The binder covered a largely hydrophobic surface on a Streptococcus methyltransferase small domain-containing protein: an exposed β-strand, flanked by helices, along which the binder laid its own first strand. All structures and binding effects described here were predicted by computer, and none was measured.

Target sequence: MEEEQLLKSGERINQLFSTDIKIIQNREVFSYSVDSVLLSRFPRFPKKGLIVDFCAGNGAVGLFASTRTQAQILAVEIQERLADMAERSVRLNGLEEQMEVICDDLKNMPAYIQGSKVDMILCNPPYFKVDPHSNLNESEHYLLARHEITTNLQEICRSAQSILKSNGRLAWFIALIDFWIFWIRYNDII

Starting binder: MEEELEPYIFIELLKLDDGSFRLVFIIRHGKYEIRIIKDSSSNIVRIAIYDDEDGKLLREVTITKR

Each variant made one or two swaps in the binder and was compared with the best design so far.

The first variant combined L5I and Y8I. Leu5, in the binder's helix, had no steady contact, while Tyr8, opening the first strand, lay against the target's Leu38, Phe173, Ile174 and Ala175. The pair scored level with the start and was not kept. Ile5 found no steady partner either, and Ile8 touched only target Phe42, suggesting that the tyrosine ring was dispensable.

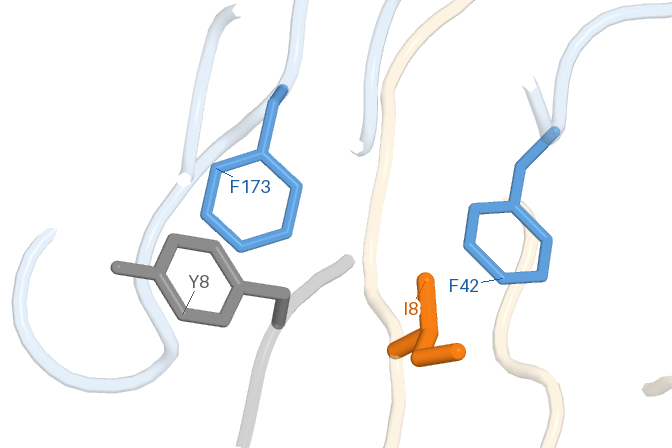
Y8I near target Phe42 and Phe173, with the old binder laid onto the new pose; the old side chain is gray, the new one orange and target residues blue. Dashes in these pictures mark polar contacts in a single prediction; only those that persist from model to model count as bonds in the text.

Next came F10N with L23Y. Phe10 sat among the target's Phe42, Pro43, Ala171, Trp172 and Phe173, and Leu23, on the second strand, met its Phe182 and Tyr186. This variant underperformed in silico. Both new side chains hydrogen-bonded to target backbone, but Asn10 packed only against Phe173. Lost hydrophobic cover was a plausible cause, though neither swap was tested alone.

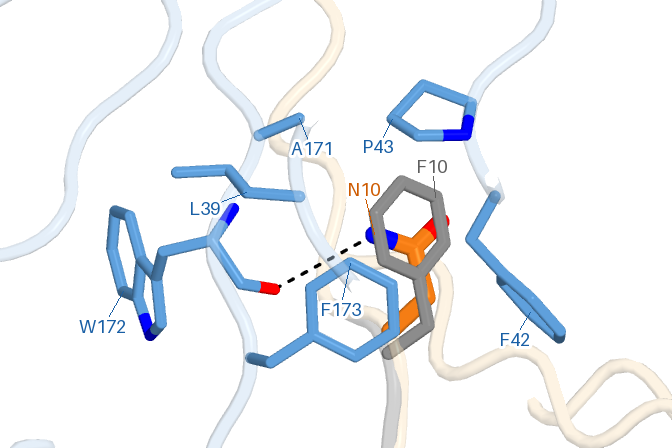
F10N with target Phe42, Pro43, Trp172 and Phe173.

P7R replaced the proline ending the binder's helix, whose backbone hydrogen-bonded to target Leu176. It scored above the start and became the best design so far. Arg7 kept that bond without adding side-chain contacts, while binder Leu5 now reached target Leu38. Removing the rigid proline may have let the helix settle closer.

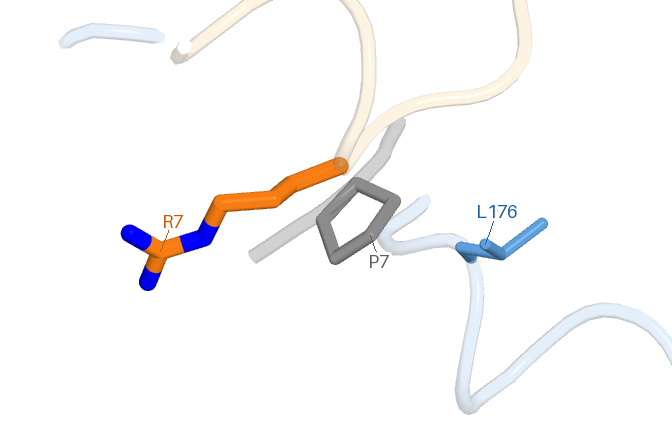
P7R beside target Leu176.

I9E was paired with V45A. Ile9 bonded through its backbone to target Ile174 and leaned on Leu176 and Phe179; Val45, on the fourth strand, touched target Trp183. The result fell below the best design so far. Glu9 only grazed the target, Ala45 lost contact, and the backbone bonds at binder positions 7 and 9 disappeared. A charge in this oily patch probably loosened the strand, although V45A may have contributed.

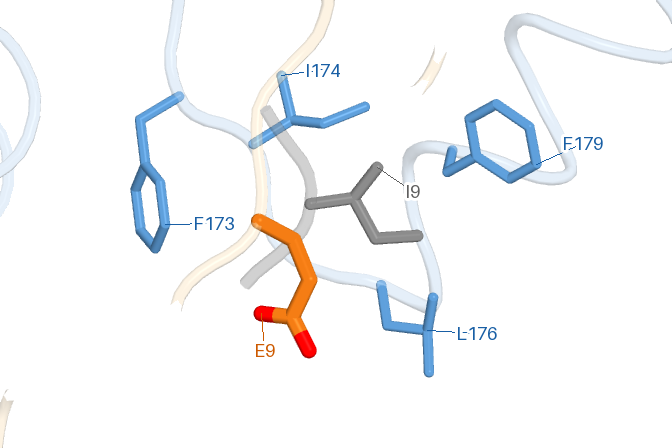
I9E with target Phe173, Ile174, Leu176 and Phe179.

I11V shortened a mid-strand residue that paired with the backbone of target Trp172 and rested on Trp172, Ile174 and Phe182. The score held steady, and Ile11 stayed. Valine lost Phe182 but kept the rest, apparently enough for this site.

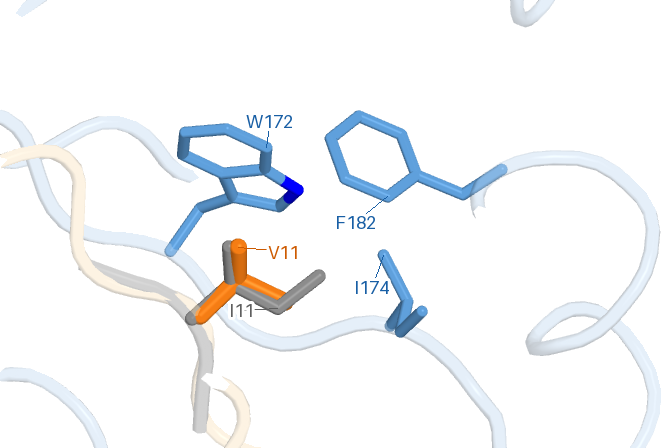
I11V among target Trp172, Ile174 and Phe182.

I9D returned to the isoleucine lying against target Leu176 and Phe179, this time as a lone swap. It scored far below the best design so far. Like glutamate, aspartate hardly met the target, and the same backbone bonds vanished. Burying a carboxylate is costly, and aspartate is a poor strand former, so both effects probably weakened the predicted pairing.

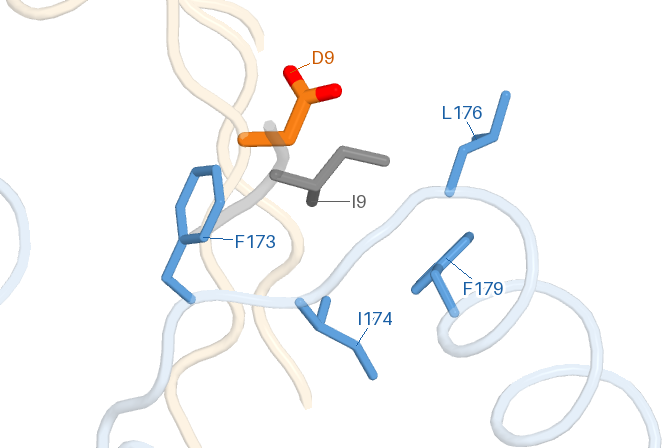
I9D with target Phe173, Ile174, Leu176 and Phe179.

I9V changed that same isoleucine, the backbone partner of target Ile174. This variant outperformed the best design so far in silico and replaced it. Val9 preserved the bond and the packing on Leu176 and Phe179. A smaller hydrophobic, β-branched residue may have fitted more easily, but the contacts did not clearly explain the gain.

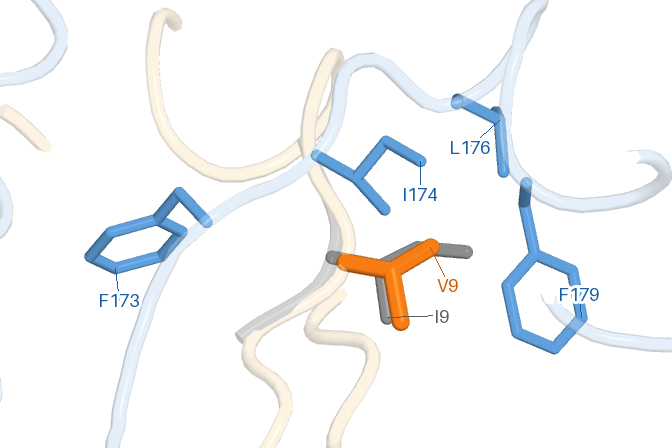
I9V with target Phe173, Ile174, Leu176 and Phe179.

With Val9 in place, I11V again trimmed the residue facing target Trp172, Ile174 and Phe182. It made no real difference and was left out. This time valine retained all those partners, so the extra methyl group seemed unnecessary.

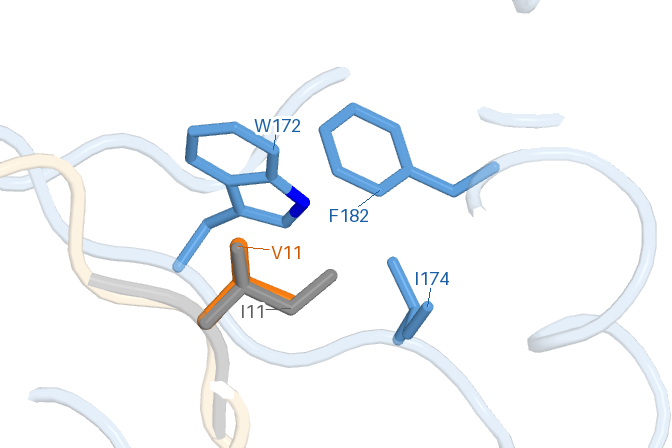
I11V beside target Trp172, Ile174 and Phe182.

L23M altered a leucine that now contacted the target's Phe182, Tyr186 and Ile190. The two designs scored alike, and leucine remained. Methionine, similarly sized and nonpolar, reached the same residues, which likely explained the tie.

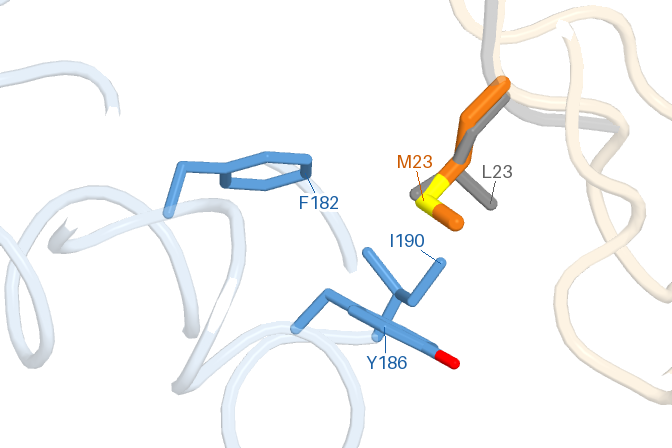
L23M with target Phe182, Tyr186 and Ile190.

E4I and E12K removed two acidic residues: helical Glu4 touched target Val34, and Glu12, on the first strand, formed a salt bridge with target Arg169. Together they scored below the best design so far. Ile4 met target Leu38 instead, and Lys12 lay against Arg169 without the bridge. Placing like charges together was the likeliest cost, though the helix swap could not be excluded.

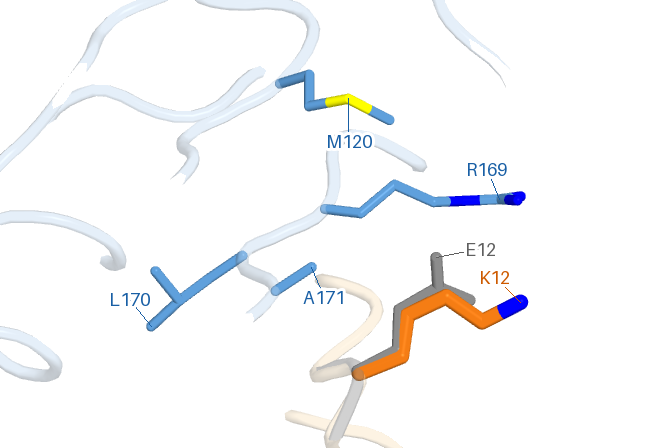
E12K near target Met120, Arg169, Leu170 and Ala171.

F10Q came with L13F. Phe10 covered the target's Phe42, Pro43, Ala171 and Phe173, while Leu13 paired with its Leu170 backbone and nestled against Leu170 and Trp172. In silico, the combination underperformed. Phe13 additionally reached target Cys157 and Ile190, but Gln10 gave up Phe42 and Ala171. As with asparagine, a polar residue at position 10 may have been responsible, though crowding at 13 was also possible.

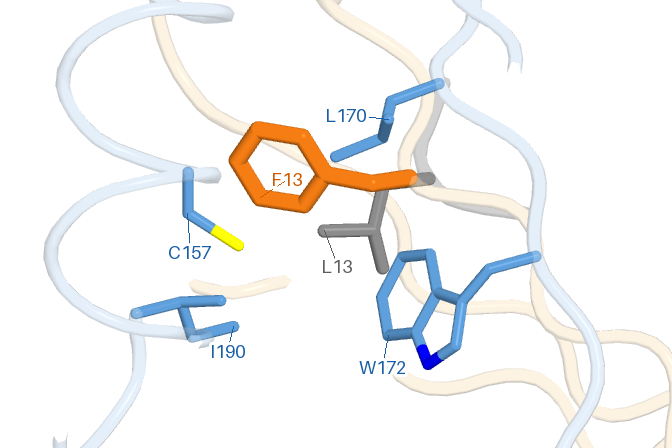
L13F among target Cys157, Leu170, Trp172 and Ile190.

M1L changed the binder's first residue, which rested on target Leu38 and Arg41. The score was essentially unchanged, so Met1 stayed. Leucine kept only Leu38, suggesting that this chain end contributed little.

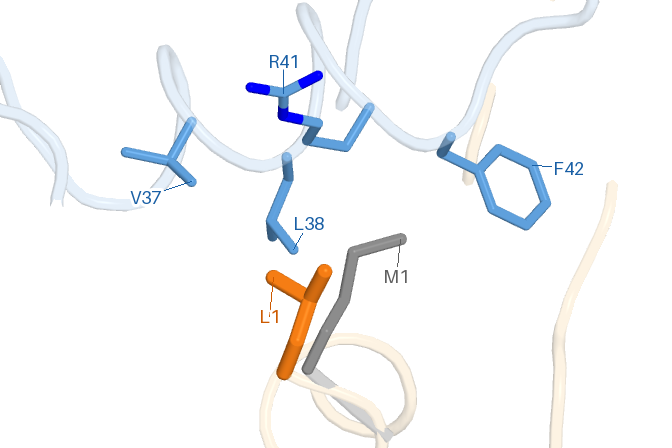
M1L near target Val37, Leu38, Arg41 and Phe42.

I11F put a ring in place of the isoleucine between target Trp172, Ile174 and Phe182. The variant underperformed by a wide margin in silico. Phe11 kept the same partners, but binder Leu13 lost target Trp172 and binder Leu23 lost target Ile190. Since valine had been tolerated, the ring was probably too bulky and disturbed its neighbors.

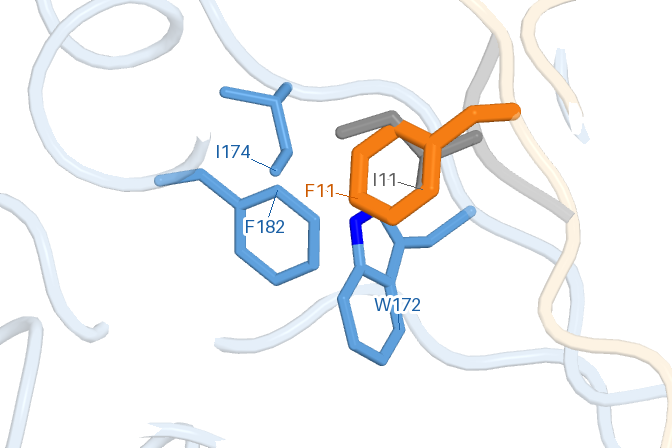
I11F with target Trp172, Ile174 and Phe182.

Y8S was combined with K38L. Tyr8 by now hydrogen-bonded to target Asp35 and contacted Leu38, Phe173 and Ala175; Lys38, on the binder's third strand, touched target Tyr186. Their replacements scored below the best design so far. Ser8 retained only Phe173, while the new leucine met target Trp183 and Tyr186. Serine may have been too small to cover the site, but the two effects could not be separated.

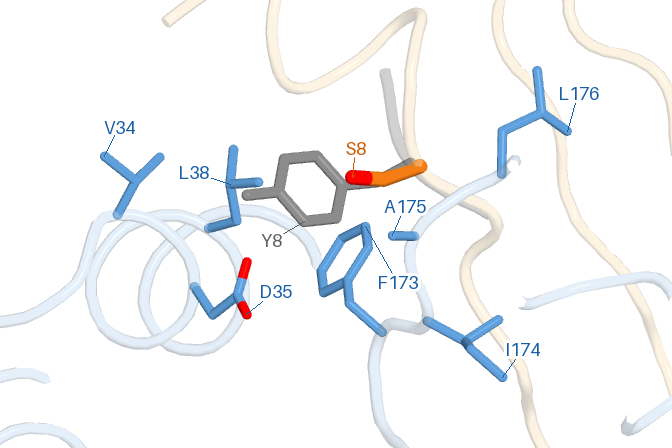
Y8S with target Asp35, Leu38, Phe173 and Ala175.

Y8R and L14M changed opposite ends of the first strand, where Tyr8 bonded to target Asp35 and Leu14 lay against target Asn167 and Arg169. This pair scored above the best design so far and was carried forward. Arg8 formed a salt bridge with Asp35 while still covering Leu38 and Phe173, and Met14 kept leucine's partners. The charge pairing was an appealing explanation, but neither swap was isolated.

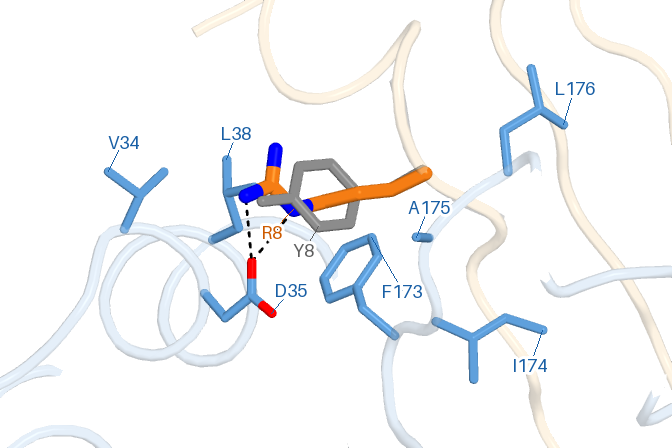
Y8R with target Asp35, Leu38, Phe173 and Ala175.

M1L was then tried on this design, whose Met1 touched only target Leu38. It scored on a par and was not adopted. Leucine added target Arg41, again suggesting that this contact mattered little.

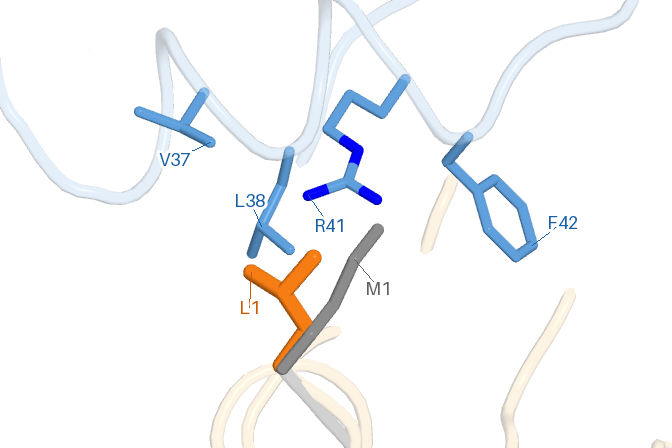
M1L beside target Val37, Leu38, Arg41 and Phe42.

The best design overall carried P7R, Y8R, I9V and L14M. It scored far above the start, with a confidently predicted interface.

Final binder: MEEELERRVFIELMKLDDGSFRLVFIIRHGKYEIRIIKDSSSNIVRIAIYDDEDGKLLREVTITKR

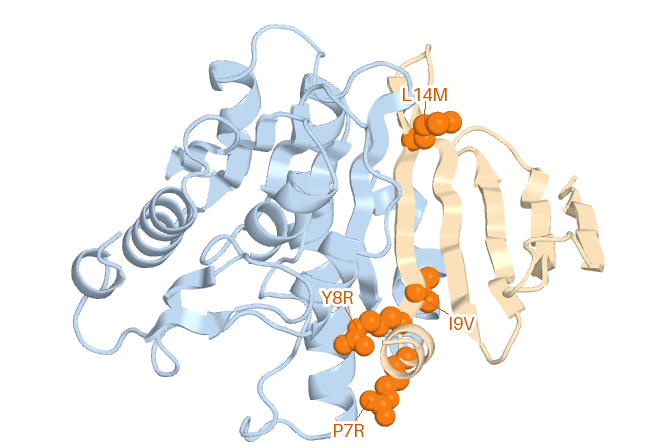
The final complex, with the target pale blue, the binder pale orange and side chains that differ from the start as orange spheres.

The predictions favored a binder that extended the target's sheet, with backbone bonds from positions 7, 9, 11, 13 and 15 to the target stretch between Leu176 and Asn167. Position 9 was best as valine, and position 11 accepted isoleucine or valine. Less directly, the paired swaps supported phenylalanine at 10 over target Phe42 and Phe173, glutamate at 12 opposite target Arg169, and arginine at 8 opposite target Asp35. Arginine was preferred to proline at 7, and leucine or methionine suited 23, facing target Tyr186 and Ile190. The clearest things to avoid were an acidic residue at 9 and a bulky ring at 11, followed more tentatively by a polar residue at 10 or a positive charge at 12.